Researcher: How does a nanobody grip helices whose exposed hydrophobic side chains lie among charged ones? It has to cover the greasy patches without burying a charge unpaired. The target is Biogenesis of lysosome-related organelles complex 1 subunit CNL1, from Cyberlindnera.

Target sequence: MPEFRFRTAQRPDIHPLELVVQSVVGDSLEVLSTHLQTVHESQVVLIARIKAIDEKVKRWQSQAEIDTDVKAMEERLSLVKKRLMVLLDRLDVIEARVKRQMVT

Starting nanobody: QVQLVESGGGLVQAGGSLRLSCAASGFTVSAYLMRWYRQAPGKEREWVAAIFPGSDDTYYADSVKGRFTISRDNAKNTVYLQMNSLKPEDTAVYYCNVIAAVAGARAGFYWGQGTQVTVSA

Predicted structure:
Amino acid sequence: MPEFRFRTAQRPDIHPLELVVQSVVGDSLEVLSTHLQTVHESQVVLIARIKAIDEKVKRWQSQAEIDTDVKAMEERLSLVKKRLMVLLDRLDVIEARVKRQMVT
Amino acid sequence: QVQLVESGGGLVQAGGSLRLSCAASGFTVSAYLMRWYRQAPGKEREWVAAIFPGSDDTYYADSVKGRFTISRDNAKNTVYLQMNSLKPEDTAVYYCNVIAAVAGARAGFYWGQGTQVTVSA
Repeated sequence: MPEFRFRTAQRPDIHPLELVVQSVVGDSLEVLSTHLQTVHESQVVLIARIKAIDEKVKRWQSQAEIDTDVKAMEERLSLVKKRLMVLLDRLDVIEARVKRQMVT
Repeated sequence: QVQLVESGGGLVQAGGSLRLSCAASGFTVSAYLMRWYRQAPGKEREWVAAIFPGSDDTYYADSVKGRFTISRDNAKNTVYLQMNSLKPEDTAVYYCNVIAAVAGARAGFYWGQGTQVTVSA
């Protein structure tokens, strides 16, 4: 039971520097959590902008037979969507790690 | 309030099919990026499929490509995952996911409770 912790009578003599370190770590995790919220908001905005561009591209396709420029734009949009999927997956992993540390 | 409720899971033999549903409330599924994830016991959650708003472009993890199909029904505000040619390694709890910022709610990832899929040999 002392393997990862020193318990009961072993904790009453916490050094003042340990208390300062614990407070700084807690404050840093709160700042990271706030930044994650801002990143979530930016990703929602990005997805909304991608939706708007997709709708414009579809409108261009239905109005004109401009095959080269529209196809190039669709390919670029596909790459952006794939990259966004990777970033969202990484964001989920980072958020899970931050939440675990904030609990412990 | 953003809520997601998955259903349609169950026990199925290898080679079989299942259709999962994700009923959404508090937002319109056609306006957001909707995703399916799964988590096998002792493993991290892994991404399975996504459907983009506007274009309805769909994307799949390599492990399910050609076997799984994500779709949505805007009238029912529901996202589906059709799973064909199921394998024992598809056994997991399946989760529906959205990243959303709706009025009065915190921006972020929202998840359902999940639905269990078990594929027997």

Modeller: The structures and outcomes here are all computed predictions, not measurements. Each design is compared with the reference, the best design so far. Swaps are always in the binder, and numbering is sequential along each chain, without an antibody scheme.

Researcher: What about Asp57 to Gln in CDR2, with Ala100 to Tyr in CDR3?

Modeller: That design is inferior by the score. Asp57 forms a salt bridge with target Lys81, which neutral Gln cannot, while Ala100 only grazes target Val44. The variant has no reliable placement, so its new contacts are unknown.

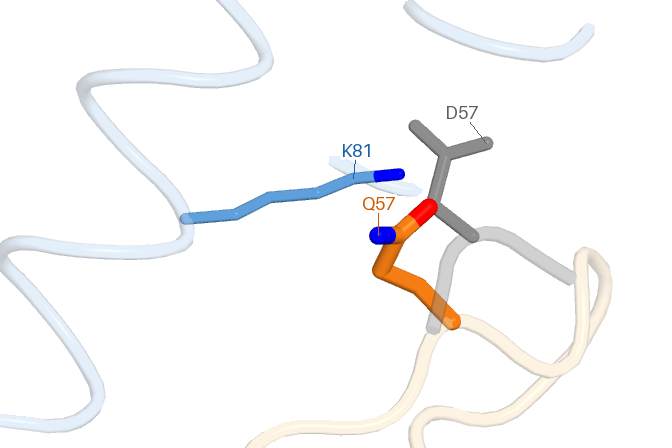
Asp57 to Gln by target Lys81, with the old side chain gray, the new one orange and target residues blue. Only one of the repeated predictions is pictured each time, with dashes for its possible hydrogen bonds; the text follows the consensus of the predictions, so the two can differ.

Researcher: And Ala50 to Ser in CDR2, with Phe109 to Leu in CDR3?

Modeller: By the score it is inferior, and its position is uncertain. Ala50 rests on target Met85, and Phe109 on target Leu88, Leu91 and Asp92. Added polarity or a lost ring may suit this largely nonpolar surface poorly.

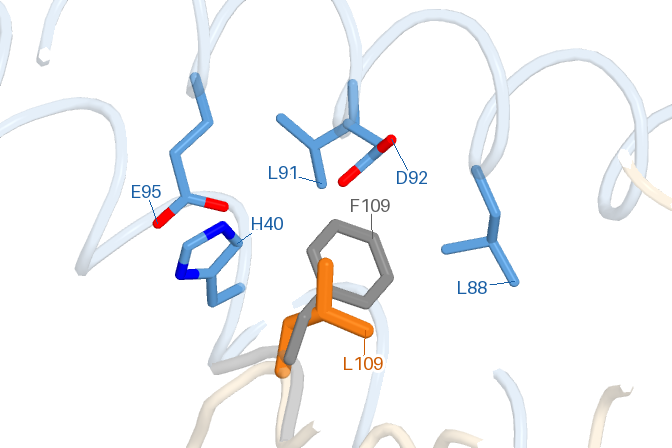
Phe109 to Leu, overlaid on the reference pose, near target Leu88, Leu91 and Asp92.

Researcher: Pro53 to Ala in CDR2, with Ala107 to Ser and Phe109 to Tyr in CDR3?

Modeller: This is also inferior. Pro53 lies against target Ile47 and Lys51, Ala107 against target His40 and Glu41, and Phe109 against the target leucines. Without a dependable new pose, the contacts cannot identify the cause.

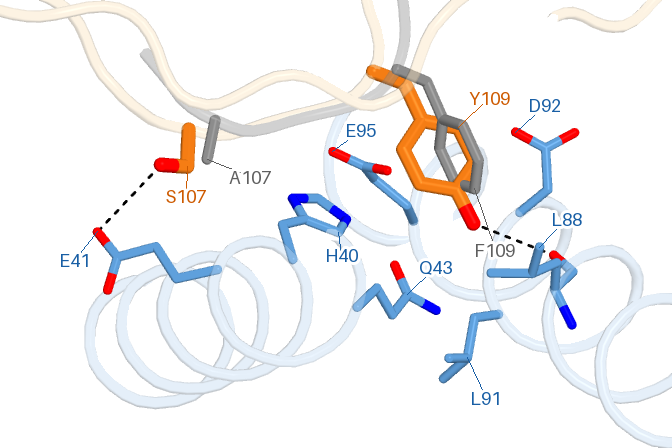
Phe109 to Tyr and Ala107 to Ser, with target His40, Glu41, Leu88 and Leu91.

Researcher: What do Phe52 to Trp and Tyr59 to Phe do in CDR2?

Modeller: The design is superior by the score and becomes the reference. Trp52 keeps the contacts with target Lys81, Leu84 and Met85 and adds Ile47 and Ile50, so its larger ring spans both helical stretches. Phe59 stays on target Lys81 and Lys82 and adds Met85, which binder Trp47 leaves. Binder Arg35 gains a salt bridge to target Asp89. Broader hydrophobic cover probably helps, though neither swap is isolated.

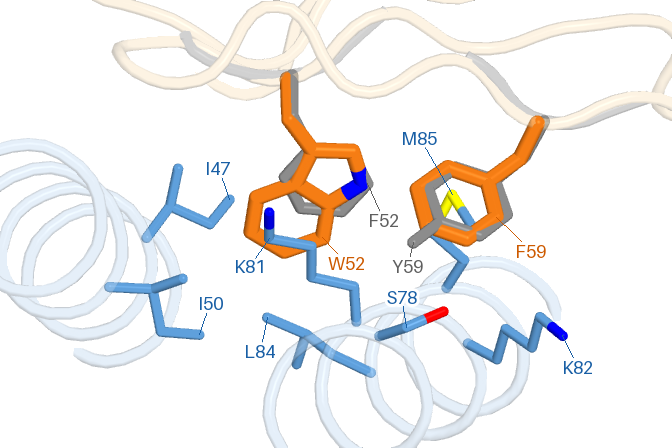
Phe52 to Trp and Tyr59 to Phe, with target Ile47, Ile50, Lys81 and Met85.

Researcher: Tyr32 to Ala in CDR1, with Ile99 to Tyr and Ala107 to Ser in CDR3?

Modeller: It is superior by the score, and all three swaps carry forward. Ile99 touches target His40 and Leu88; Tyr99 keeps both, hydrogen-bonds to His40 and reaches target Gln43, Val44 and Ile47. Position 107 trades packing on target Glu41 for a backbone hydrogen bond to Gln37, while position 32 lets go of target Val44. A ring with a polar tip plausibly suits this mixed surface, but the credit belongs to the group.

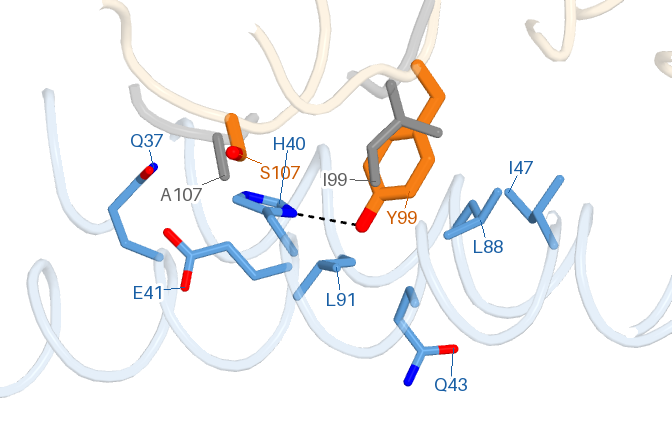
Ile99 to Tyr and Ala107 to Ser, with target Gln37, His40, Gln43 and Ile47.

Researcher: How about Pro53 to Lys and Asp57 to Phe?

Modeller: The result is far inferior, with no trustworthy pose. Lys would bring positive charge to where Pro53 meets target Lys51, and Phe cannot keep the salt bridge to target Lys81. Either could hurt.

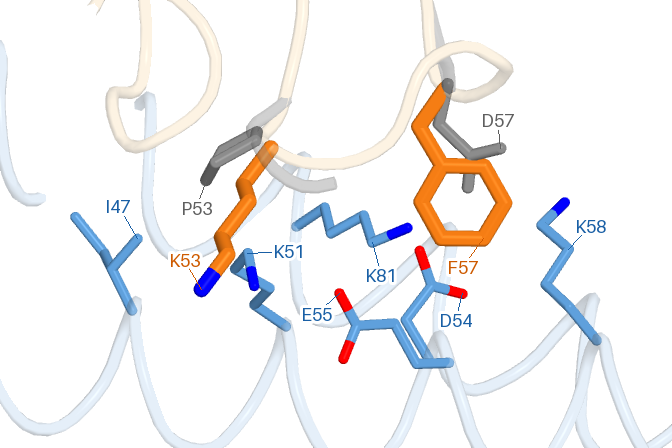
Asp57 to Phe and Pro53 to Lys, overlaid on the reference pose, near target Lys51 and Lys81.

Researcher: Leu33 to Pro in CDR1, with Phe59 to Tyr and Phe109 to Tyr?

Modeller: By the score this is far inferior, and its placement is unresolved. Leu33 spans target Ile47 and Met85. Proline may distort the backbone there, while both rings acquire hydroxyls that can be costly to bury.

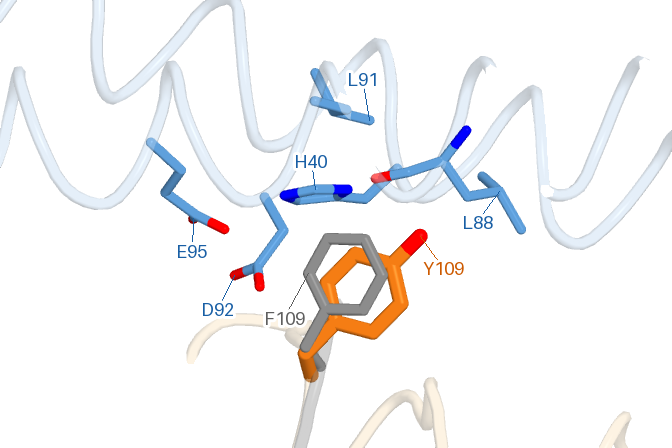
Phe109 to Tyr, overlaid on the reference pose, near target His40, Leu88 and Leu91.

Researcher: Ser55 to Asp in CDR2, with Arg106 to Ile and Ser107 to Arg in CDR3?

Modeller: That combination is far inferior. Ser55 hydrogen-bonds to target Asp54; Asp55 puts a like charge there instead, perhaps outweighing its new salt bridge to target Lys81. Ile106 stays on target Gln37 and adds Glu41, but Arg107 loses the backbone bond to Gln37.

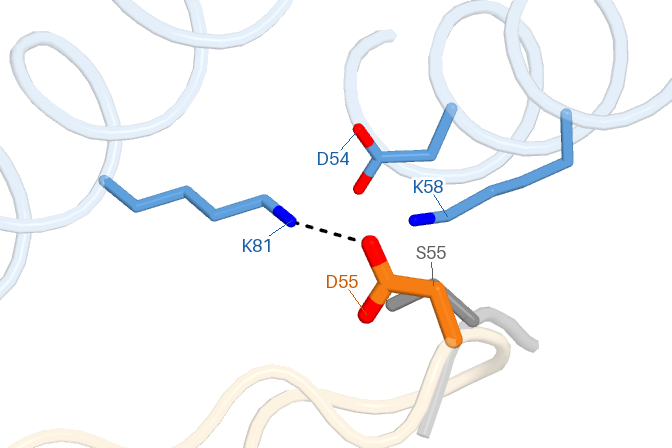
Ser55 to Asp among target Asp54, Lys58 and Lys81.

Researcher: What happens with Asp57 to Tyr and Arg106 to His?

Modeller: The score rates it inferior. Tyr57 lies against target Asp54 and Lys58 and hydrogen-bonds to Glu74, and His106 adds a hydrogen bond to target Gln37. These apparently fail to repay the lost salt bridge to target Lys81 and binder Ser55's lost bond to target Asp54.

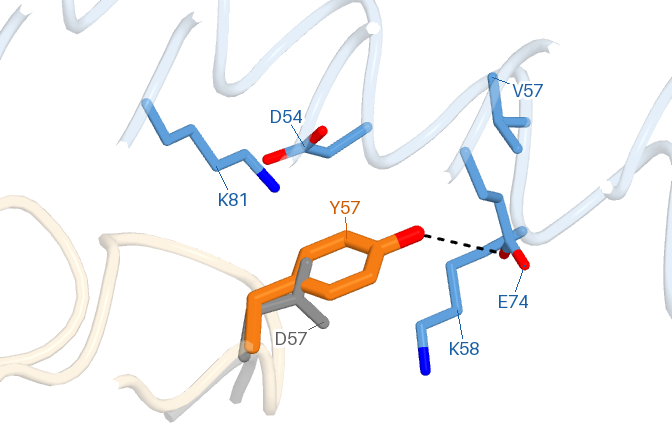
Asp57 to Tyr among target Asp54, Lys58, Glu74 and Lys81.

Researcher: Ser55 to Trp and Ser107 to Thr?

Modeller: It is about level by the score, so the reference stays. Trp55 exchanges the hydrogen bond to target Asp54 for wider packing that includes Glu55 and Lys58. Thr107 keeps the backbone bond to target Gln37 and adds His40, Glu41 and Val44. Gains and losses may cancel.

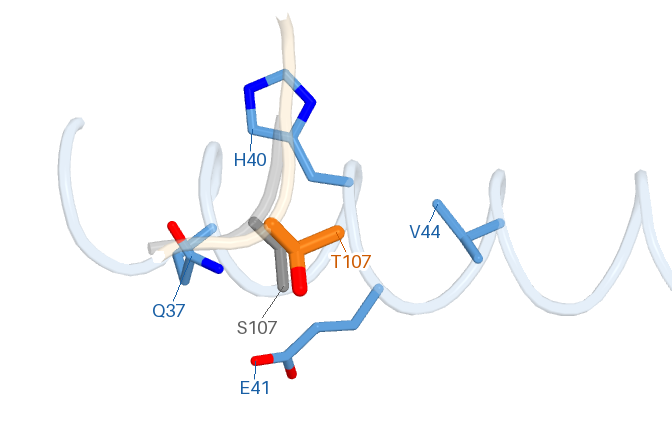
Ser107 to Thr with target Gln37, His40, Glu41 and Val44.

Researcher: Gly108 to His and Phe109 to Lys, both in CDR3?

Modeller: This design is far inferior by the score. His108 gains a hydrogen bond to target Gln37, and Lys109 forms salt bridges with target Asp92 and Glu95. However, the ring's cover of target Leu88 and Leu91 is gone, and charge pairs, which compete with water, probably cannot replace it.

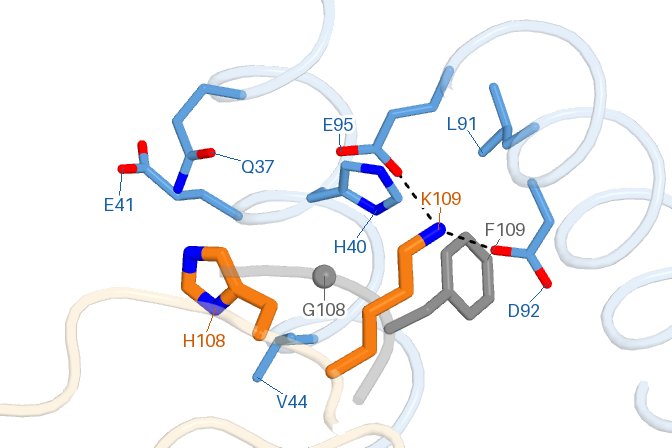
Phe109 to Lys and Gly108 to His, with target Gln37, His40, Asp92 and Glu95.

Researcher: Arg35 to Leu in CDR1, with Phe109 to Tyr?

Modeller: It comes out far inferior, without a credible pose. Leu cannot keep Arg35's salt bridge to target Asp89. Tyr109 recurs in inferior designs, suggesting that its hydroxyl fits poorly by the target leucines, though it never appears alone.

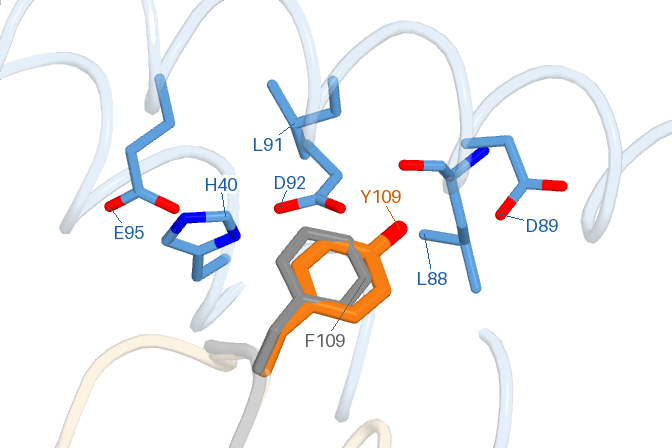
Phe109 to Tyr, overlaid on the reference pose, near target Leu88, Asp89 and Leu91.

Researcher: And Arg35 to Trp with Phe59 to Gln?

Modeller: The pair is inferior by the score. Trp35 gives up the salt bridge and settles on target Met85 and Leu88. Phe59 covers target Ser78, Lys81, Lys82 and Met85, whereas Gln59 keeps only Met85. A flat ring may better match the lysines' hydrocarbon stems.

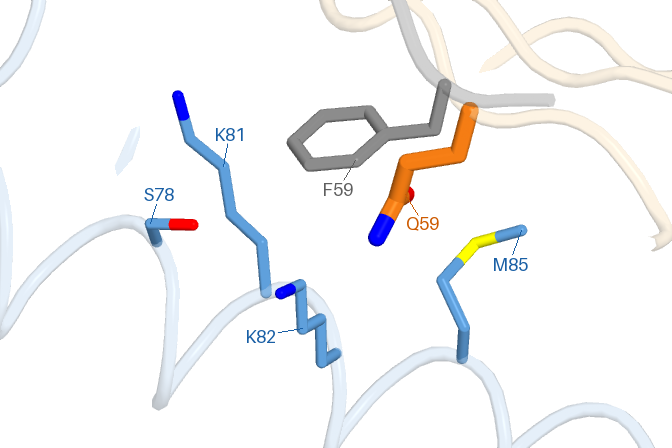
Phe59 to Gln with target Ser78, Lys81, Lys82 and Met85.

Researcher: Ser30 to Gly in CDR1, with Phe59 to Leu?

Modeller: By the score, it is inferior. Position 30 only brushes target Lys51 either way. Leu59 keeps most of the ring's contacts but misses target Ser78, and binder Arg35 loses its salt bridge. These modest changes leave the cause unclear.

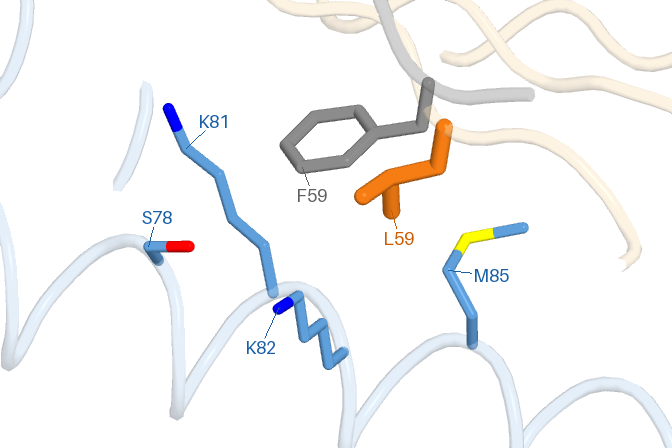
Phe59 to Leu with target Ser78, Lys81, Lys82 and Met85.

Researcher: What of Pro53 to Ser, Ser55 to Gly and Phe59 to Tyr?

Modeller: Together they are far inferior. Ser53 retains target Lys51 but loses Ile47, Gly55 loses target Asp54, and Tyr59 loses target Ser78. Removing proline and adding glycine may also loosen CDR2.

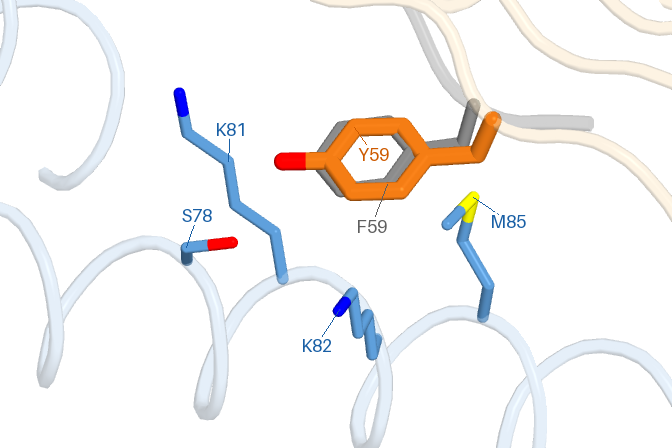
Phe59 to Tyr with target Ser78, Lys81, Lys82 and Met85.

Researcher: Ala32 back to Tyr, with Arg35 to Ser?

Modeller: This design is superior by the score and becomes the reference. Local contacts do not explain it: position 32 has no lasting target contact either way, and Ser35 gives up the salt bridge to target Asp89, only skimming Met85. In the binder framework, Tyr37 also leaves target Asp89, but Glu44 gains target Val93 and a salt bridge to Arg97, and Trp47 regains target Met85. A smaller residue at 35 may let the framework settle differently.

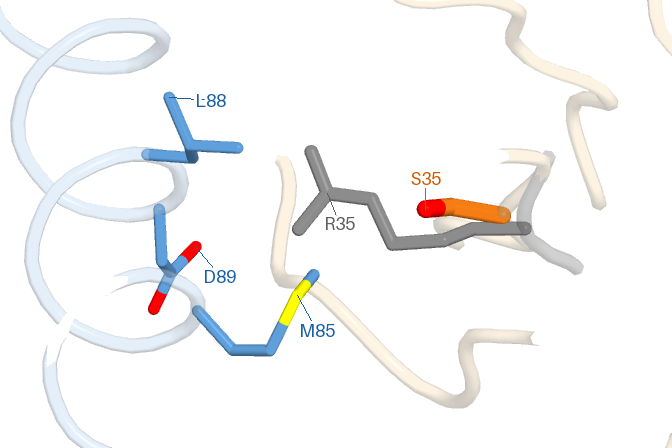
Arg35 to Ser with target Met85, Leu88 and Asp89.

Researcher: Trp52 to Phe, Phe59 to Tyr and Tyr99 to Leu?

Modeller: The score puts it as far inferior, and no reliable pose emerges. Two swaps undo the earlier CDR2 gain, and Leu cannot make Tyr99's side-chain hydrogen bond to target His40. Shrinking two residues that span both helical stretches probably costs packing.

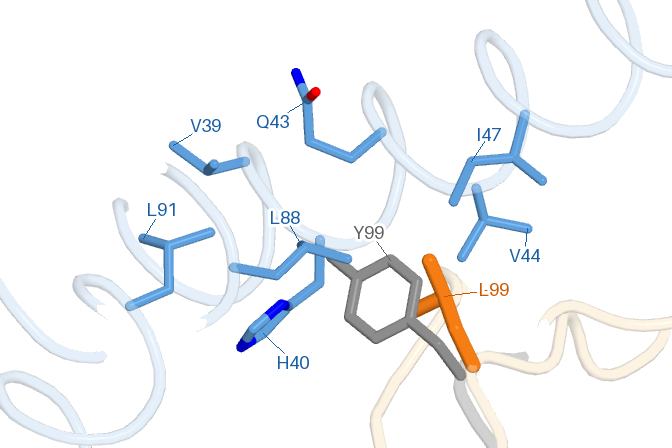
Tyr99 to Leu, overlaid on the reference pose, near target His40, Gln43, Ile47 and Leu88.

Researcher: Ser55 to His, with Ala101 to Ile in CDR3?

Modeller: It is inferior by the score. Ile101 sits against target Glu41 and Val44, where Ala hardly reaches Val44. His55 touches target Glu55 and Lys58 but loses serine's hydrogen bonds to target Asp54, Lys58 and Lys81. That may matter, although Trp55 is tolerated in an earlier setting with fewer bonds to lose.

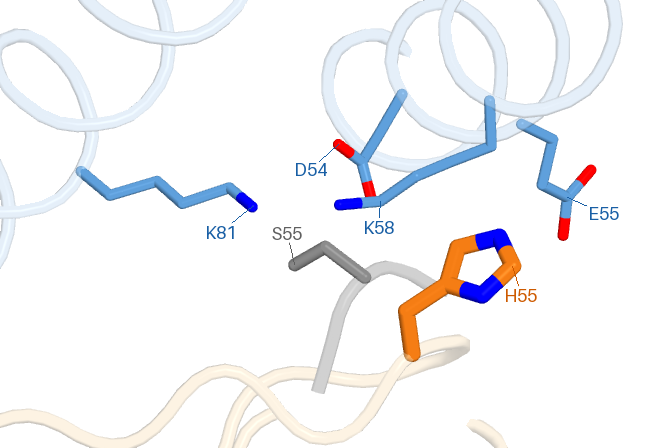
Ser55 to His among target Asp54, Glu55, Lys58 and Lys81.

Researcher: Which design is best overall?

Modeller: The one carrying Arg35 to Ser, Phe52 to Trp, Tyr59 to Phe, Ile99 to Tyr and Ala107 to Ser. It is far superior to the start by the score, with moderate confidence in its predicted interface.

Its sequence: QVQLVESGGGLVQAGGSLRLSCAASGFTVSAYLMSWYRQAPGKEREWVAAIWPGSDDTFYADSVKGRFTISRDNAKNTVYLQMNSLKPEDTAVYYCNVYAAVAGARSGFYWGQGTQVTVSA

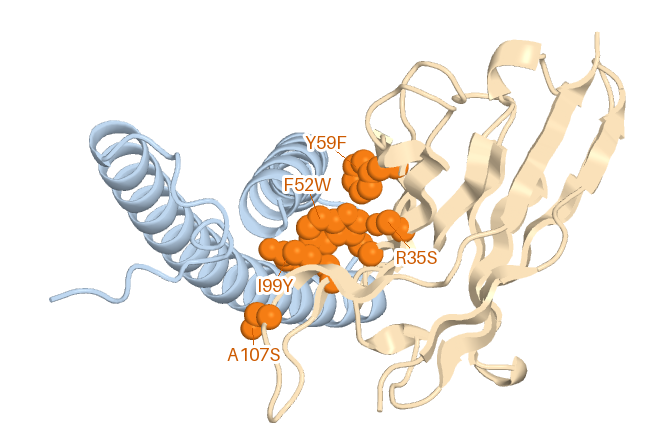
The final complex, with the target pale blue, the binder pale orange and side chains that differ from the start as orange spheres.

Researcher: What does this target want from a binder?

Modeller: The predictions favor an aromatic core: Trp52 across target Ile47, Ile50, Leu84 and Met85, Tyr99 bonded to target His40, Phe59 along target Lys81 and Lys82, and Phe109 over target Leu88 and Leu91. Binder Leu33, Ala50 and Pro53 supply nonpolar packing nearby. At the edges, they favor small polar residues at binder positions 55 and 107, and matched charges, with binder Asp57, Arg45 and Glu44 meeting target Lys81, Asp92 and Arg97 respectively. Position 35 can be small and do without its salt bridge.

They disfavor designs that replace Phe59 or Phe109, even with Tyr, remove Pro53 or Asp57, or put like charges beside target Lys51 or Asp54. Since the swaps come in groups, each single-position preference remains an inference.